# Nanobody design against an EfeO-type cupredoxin-like protein

The target is an EfeO-type cupredoxin-like domain-containing protein from unclassified Elusimicrobiota, possibly just one domain of it: MNKLWVFFAVLLTVNLANAADMEFTVVAIESEGAKFWIPGSLIVKKGSKVKINRVNAIKSEPNTHGYAIDEFGIKQVIARGEPKAVTFTADKTGLFAIYCHQHPKHIGGQLLVIDK

The starting binder is a nanobody (VHH): QVQLVESGGGLVQPGGSLRLSCAASGFASPITVAGWYRQAPGKQRELVARFVIFANTWYADSVKGRFTISGDNAKNTVYLQMNSLKPEDTAVYYCNAYDFGSIDTDEVYSYWGQGTQVTVSS

Here is the predicted structure of the unmutated complex.
């Protein structure tokens, strides 16, 4: 009765708790002469495992765009047609800049890490 | 195992239509980036159409207005509708898609199908 049911329930409970992890796909686009990542702002809970998939869909030069969040050690260059992923744990609360470290004039975004 | 399988190629008269399908299996993530490429005999493989989530669909100038890429997330399948076909469209057509993997990895994998032959001739 209990051992297989308890084991199954424990496995499901552990997996459901971990299923609260956050995955985003963000795309670099160009619109009306502006270049930016969309969605530009992300919201996660403290302690979340976060995965950000980056795709560069800008057709104009330059071929590359940066994606940086300094507080989490994220700093990657994304070439057109060469997507990248990054994973990290959102282990501190706050509002952190997301920016193109190659092109400081590009429109930036934000990562908000909230408590609960 | 992860794979992409194309279907829907064949022999068609000029001006005709074909719909190619690319069925994905074993991917750990939804398809958010996919493309159709083609390779004619003696030529390099060229990008024909690309889908990227949140971005406008891209088409090569040679196919604009005639080809449409689309998808069905429930079937994990990408399509290429080819209208007003020309002899110059004769090629093997390949689909490509990216699997971004599970939450625990930052590896990105690119997969290709085996290709499907499209022949446009009278």
């Amino acid at each position: 009765m209990n051992k297989l049911w308890v084991f199954f329930a424990v496995l499901l409970t552990v997996n459901l708790a971990n299923a609260a992890d956050m995955e985003f796909t963000v795309v670099a686009i160009e619109s009306e002469g502006a270049k930016f990542w969309i969605p530009g702002s992300l919201i996660v809970k403290k302690g979340s495992k976060v995965k950000i998939n980056r795709v560069n869909a800008i057709k104009s030069e330059p071929n590359t765009h940066g994606y940086a969040i300094d507080e989490f050690g994220i700093k990657q260059v994304i070439a057109r047609g060469e997507p990248k992923a990054v994973t990290f744990t959102a282990d501190k609360t706050g509002l952190f800049a997301i920016y193109c470290h190659q092109h400081p004039k590009h429109i930036g975004g934000q990562l908000l890490v909230i408590d609960k | 195992q992860v794979q992409l399988v194309e279907s829907g190629g064949g022999l068609v008269q000029p001006g005709g239509s074909l719909r190619l399908s690319c069925a994905a299996s074993g991917f750990a993530s939804p398809i958010t980036v996919a493309g159709w490429y083609r390779q004619a005999p003696g030529k390099q493989r060229e990008l024909v159409a690309r889908f990227v989530i949140f971005a406008n669909t891209w088409y090569a100038d040679s196919v604009k207005g005639r080809f449409t890429i689309s998808g069905d997330n429930a079937k994990n399948t990408v399509y290429l509708q080819m209208n007003s076909l020309k002899p110059e469209d004769t090629a093997v057509y390949y689909c490509n898609a990216y699997d971004f993997g599970s939450i625990d990895t930052d590896e990105v994998y690119s997969y290709w199908g085996q290709g499907t032959q499209v022949t446009v001739s009278s």

The site lies mostly on target strands. The binder's CDR1 and CDR2 face a nonpolar patch including target V27, I38, P39 and V55. CDR3 hydrogen-bonds to target K51 through its backbone and reaches target K49 and the stretch from G81 to T87. Numbering is sequential along each chain, not by an antibody scheme. All structures and effects here are computed predictions of the interface, not measurements.

Round 1. The edit is V52I in CDR2, and the predicted effect is positive. Valine packs against target V27 and V55; isoleucine keeps both and reaches A57. Its extra carbon probably fills the nonpolar patch more fully. I52 is carried forward.

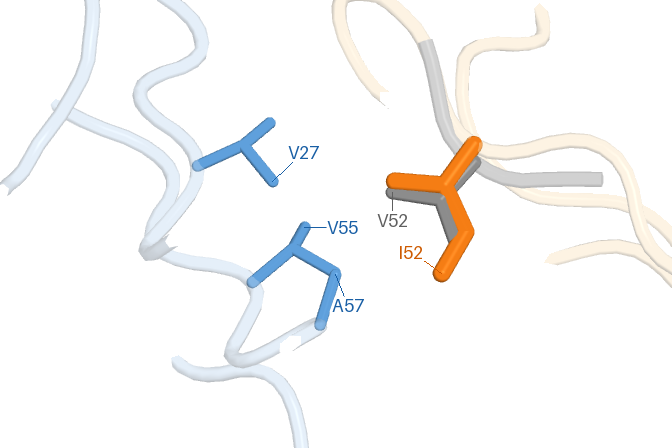
V52I beside target V27, V55 and A57, with the old side chain gray, the new one orange and target residues blue. These views use one predicted model apiece and draw its polar contacts as dashes; the text follows the consensus of the predictions, so the two can differ.

Round 2. D106M, in CDR3, has a strongly negative predicted effect against the best design so far. Aspartate rests on target V86 and hydrogen-bonds to T87, including its backbone. With methionine, the binder cannot be placed reliably. A long, nonpolar side chain is a poor substitute for a carboxylate, so those bonds may anchor the loop. D106 stays.

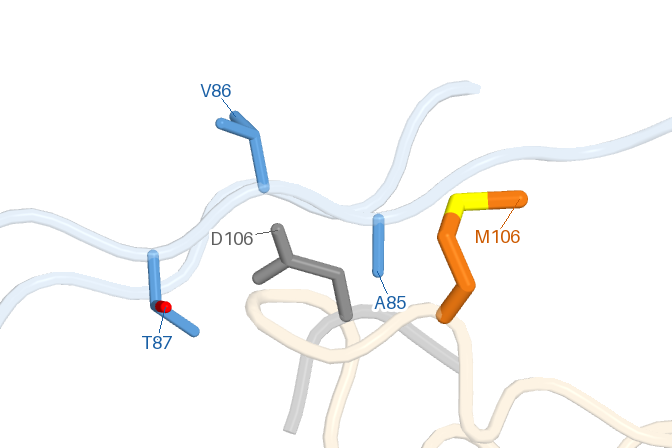
D106M near target A85, V86 and T87, with the variant laid onto the earlier pose.

Round 3. For Y98G in CDR3, the predicted effect is large and negative. Tyrosine lies against target P83 and hydrogen-bonds to the backbone of G81, whereas the glycine variant has no dependable pose. Glycine removes both ring and hydroxyl and may loosen the loop, so this round cannot separate their roles. Y98 stays.

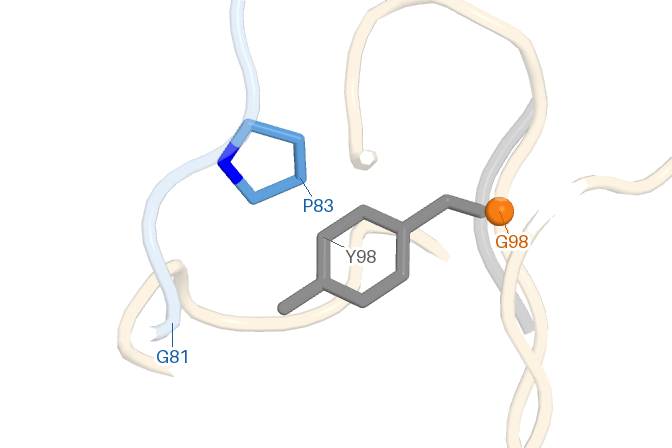
Y98G near target G81 and P83, with the variant laid onto the earlier pose.

Round 4. I52F and A55H in CDR2 come with S102W and I103W in CDR3, and the predicted effect is negative. F52 leaves target V27 and V55 for G81, keeping A57. H55 loses alanine's faint contacts, W102 keeps the backbone bond to target K51, and W103 moves from target K49 and K51 to A19 and A20.

Binder V33 and R50 gain contacts around target G81, but D104 loses its salt bridge to target K49, and binder F54 and W58 part from target P39 and K59. The combined bulk may displace the loops, though no edit can be singled out. None is kept.

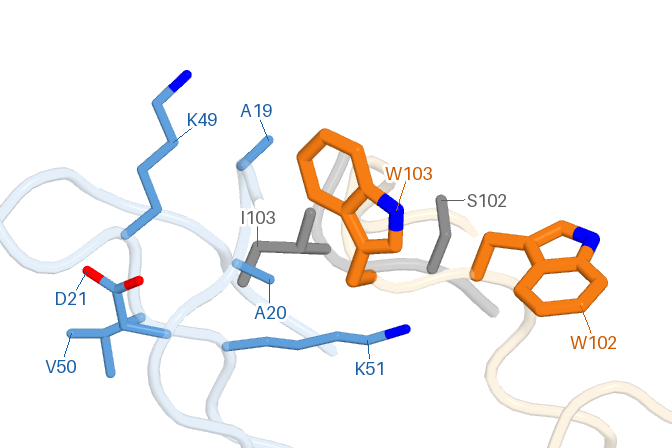
S102W and I103W with target A19, A20, D21, K49, V50 and K51.

Round 5. Pairing I52V in CDR2 with I103R in CDR3 gives a strongly negative predicted effect. I52 had covered the nonpolar patch and I103 had leaned on target K49 and K51; now no reliable pose emerges. This variant is simply the starting design plus I103R, which points to arginine as the cause of the lost pose. Its positive charge may be repelled by the lysines. Both isoleucines stay.

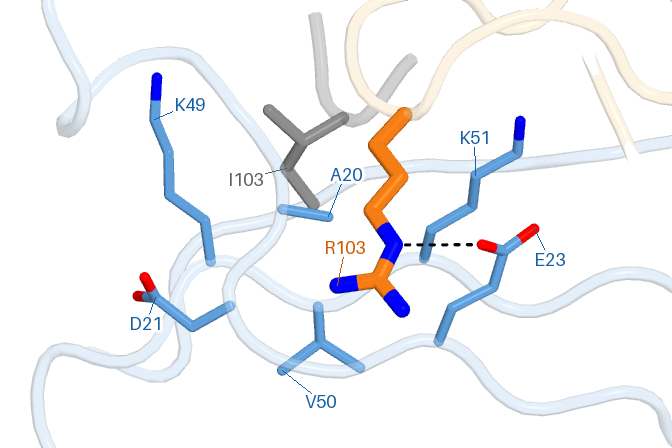
I103R with target A20, D21, E23, K49, V50 and K51.

Round 6. With T32H in CDR1 and F54Y in CDR2, the predicted effect is positive. Histidine keeps threonine's packing on target T25 and adds a hydrogen bond to it. Tyrosine covers target V27, I38 and P39 as phenylalanine did. The new bond is a plausible reason for the gain, but the edits are not tested apart. Both are carried forward.

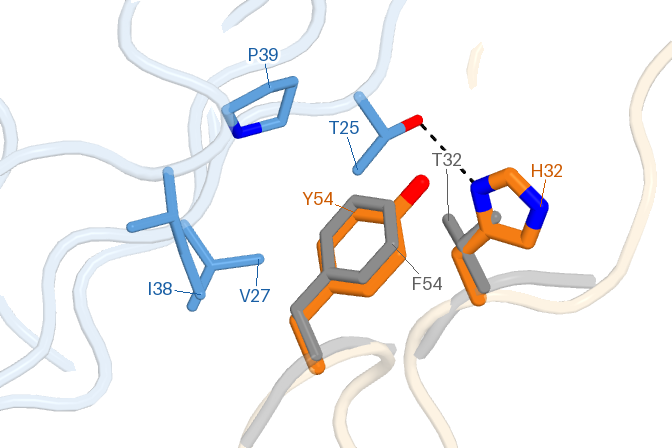
T32H and F54Y with target T25, V27, I38 and P39.

Round 7. The edits are A28Y in CDR1, A55V and N56P in CDR2, and D104N in CDR3. Their joint predicted effect is positive. Binder positions 28 and 56 make no stable target contact before or after. Binder V55 still only brushes target V27 and I29, and no longer A57. N104 replaces the salt bridge to target K49 with a hydrogen bond. Proline might stiffen CDR2, but the contacts do not explain the gain. All four edits enter the best design so far.

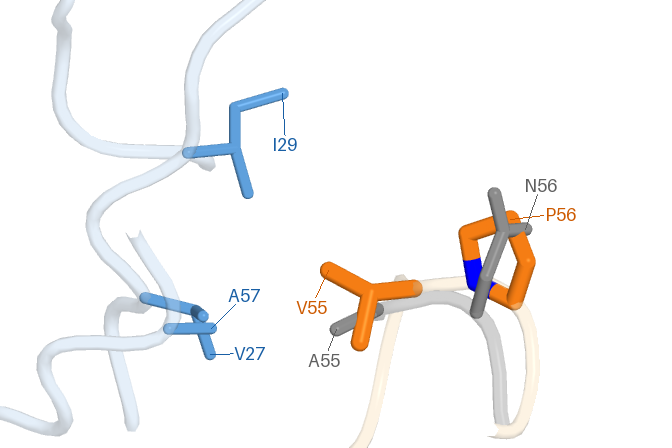
Binder edits A55V and N56P near target V27, I29 and A57.

Round 8. Y54D in CDR2 has a large negative predicted effect. In the best design so far, tyrosine packs against target V27 and P39; aspartate merely grazes I38. Binder V55 and W58 pick up target V27 and K59, without making up the loss. A short, charged side chain probably leaves this nonpolar surface uncovered. Y54 stays.

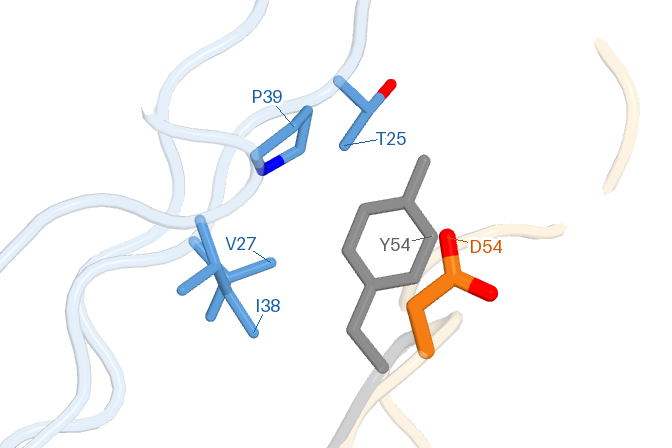
Y54D with target T25, V27, I38 and P39.

Round 9. The predicted effect of I53A with Y54L, both in CDR2, is strongly negative. I53 only skims target T25 and V27, and alanine skims V27 alone. Leucine holds target V27 but loses P39. Binder V55 gains target V27, while H32 and D106 lose their packing on target T25 and A85. Nonpolar character alone may not replace a ring at binder position 54, though I53A could share the blame. Neither is kept.

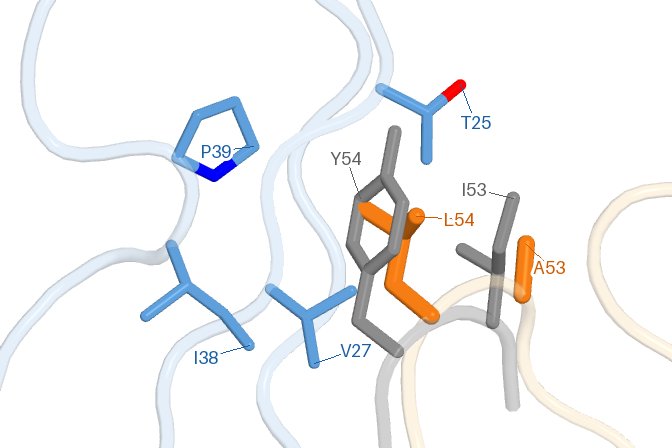
I53A and Y54L with target T25, V27, I38 and P39.

Round 10. For D106I in CDR3, the predicted effect is negative and large. Aspartate packs on target A85 and V86 and hydrogen-bonds to T87; isoleucine makes no lasting contact. The pose shifts, and binder I103 comes away from target K49. As with methionine, the likely problem is that a nonpolar side chain cannot supply the bonds to T87. D106 stays.

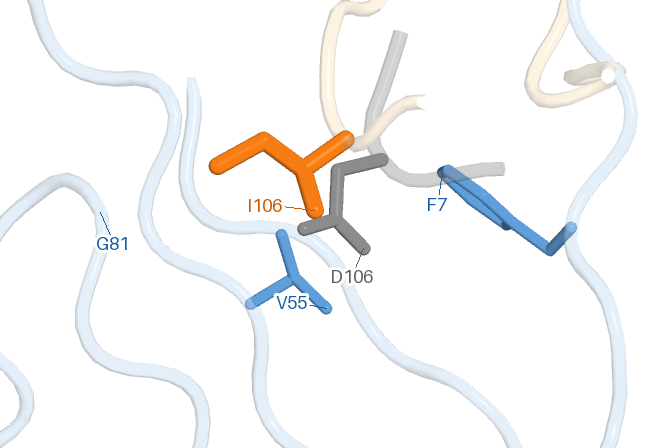
D106I with target F7, V55 and G81, the earlier binder laid onto the variant's pose.

Round 11. Y54K in CDR2 and S102T in CDR3 together have a strongly negative predicted effect. Lysine gives up tyrosine's packing on target V27 and P39 and only brushes T25, I38 and P39. T102 keeps the backbone bond to target K51, but binder G101 loses its own. As in round 9, binder V55 gains target V27 while H32 and D106 lose packing. The missing ring is a likely cause, although S102T is not tested alone. Neither is kept.

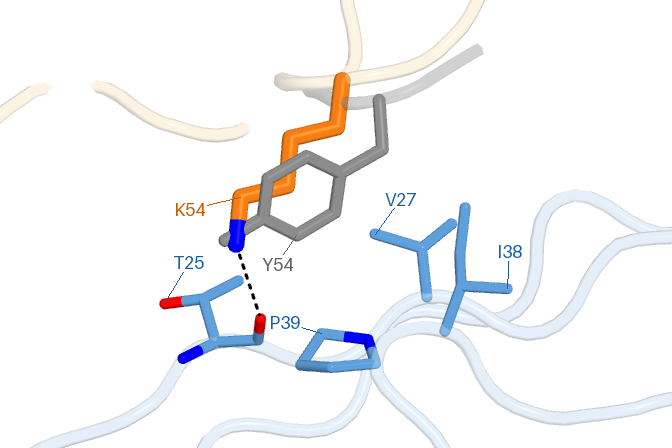
Y54K with target T25, V27, I38 and P39.

Round 12. S102K in CDR3 has an essentially neutral predicted effect. The bond to target K51 survives, as expected for one made by the backbone. Binder I103 trades target K49 for E23, and N104 loses its bond to K49, suggesting that these K49 contacts are dispensable. S102 stays.

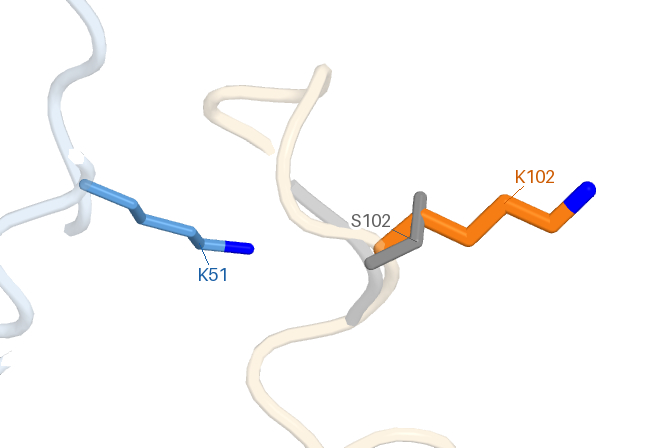
S102K beside target K51.

Round 13. With G101E in CDR3, the predicted effect is about neutral. Glutamate makes the same backbone bond to target K51 as glycine, and forms no salt bridge despite the opposite charges. The main chain seems to do the work here. G101 stays.

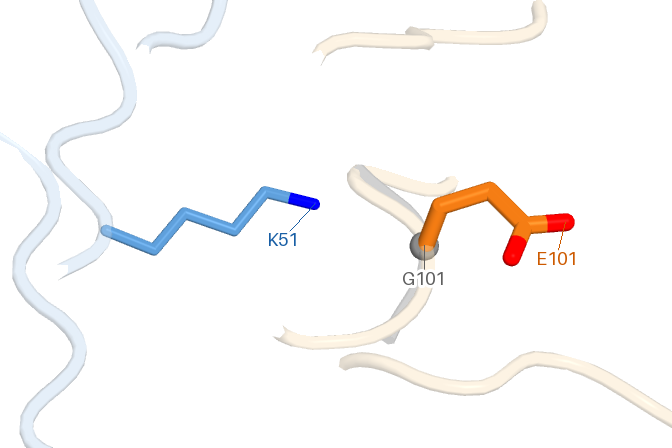
G101E beside target K51.

Round 14. The predicted effect of Y98H in CDR3 is roughly neutral. Histidine still lies against target P83 but drops the hydrogen bond to G81. Set beside the glycine of round 3, this suggests that a ring against the proline matters more than the hydroxyl. Y98 stays.

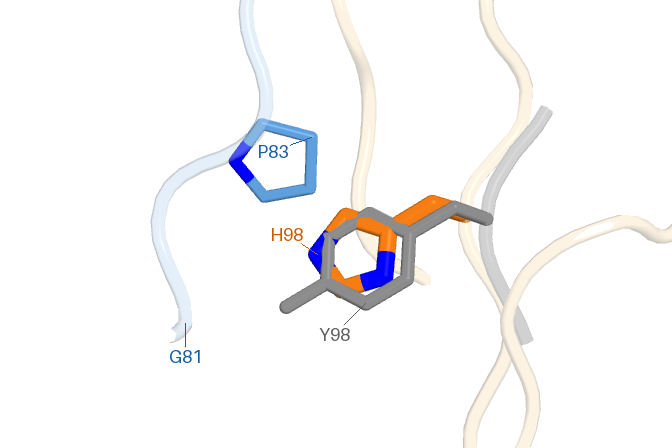
Y98H with target G81 and P83.

Round 15. V33L in CDR1 and I52M in CDR2 give a negative predicted effect. Leucine keeps target V55 and adds P83. Methionine keeps target V55 but exchanges V27 for A57. Binder Y98 loses its bond to target G81, though that loss cost little in round 14. Compact, β-branched side chains may fit better here, but the two edits cannot be separated. Neither is kept.

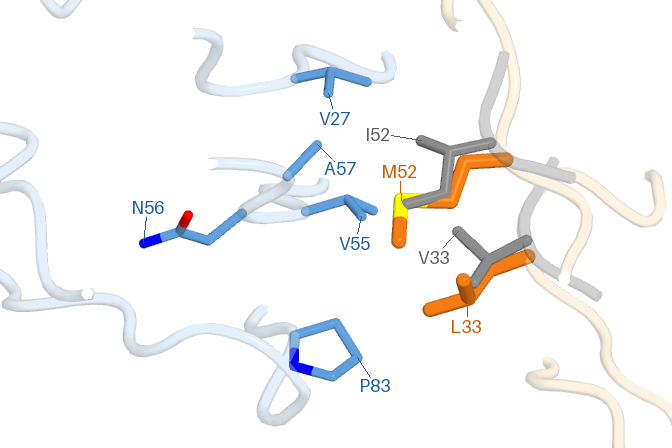
V33L and I52M with target V27, V55, N56, A57 and P83.

Round 16. For V55F in CDR2 with D106G in CDR3, the predicted effect is strongly negative. Phenylalanine turns valine's light touch into packing on target I29 and A57. Glycine loses the bonds to target T87 and barely meets A85 through T87. Binder I53 and I103 gain target T25 and V50, while Y54 loses target V27. Rounds 2 and 10 make D106G the likelier cause, but V55F may contribute. Neither is kept.

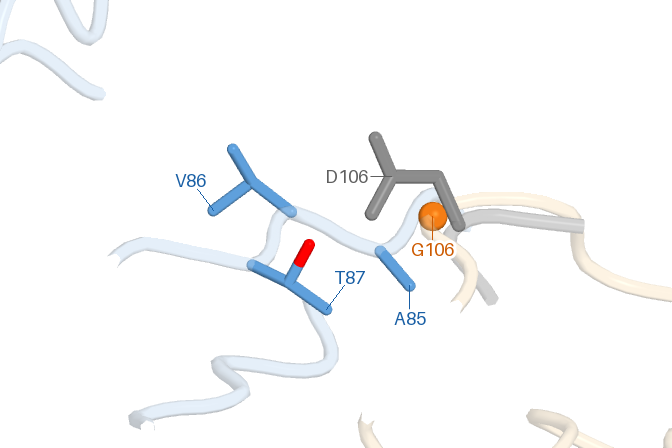
D106G with target A85, V86 and T87.

The best design overall comes from round 7 and carries A28Y, T32H, V52I, F54Y, A55V, N56P and D104N. Its predicted improvement over the start is large, and its modelled interface is moderately confident.

The final sequence is: QVQLVESGGGLVQPGGSLRLSCAASGFYSPIHVAGWYRQAPGKQRELVARFIIYVPTWYADSVKGRFTISGDNAKNTVYLQMNSLKPEDTAVYYCNAYDFGSINTDEVYSYWGQGTQVTVSS

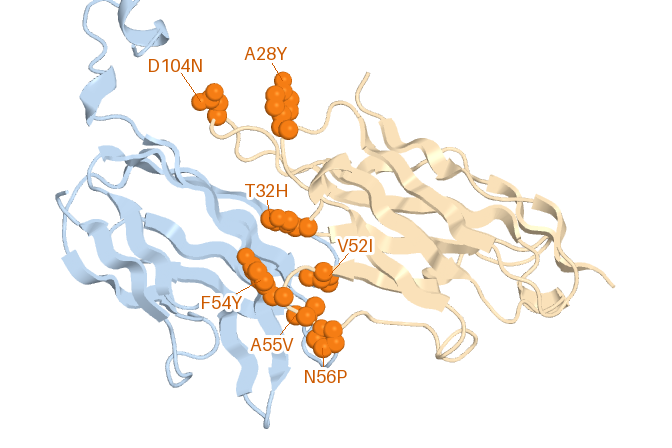
The final complex, with the target pale blue, the binder pale orange and side chains that differ from the start as orange spheres.

The predictions favor aspartate at binder position 106 to hydrogen-bond with target T87, and a ring at binder 98 against target P83. For the nonpolar patch, they favor isoleucine at binder 52 on target V27 and V55, and an aromatic residue at binder 54 over target V27 and P39. Histidine at binder 32, bonded to target T25, appears helpful, though it is never tested alone.

CDR3 should keep its backbone bonds to target K51, with isoleucine at binder 103; positions 101 and 102 allow some variety, and 104 need not be charged. The predictions argue against replacing binder D106 with a nonpolar residue or glycine, removing the ring at binder 54 or 98, putting arginine beside the target's lysines at binder 103, or adding several bulky side chains at once.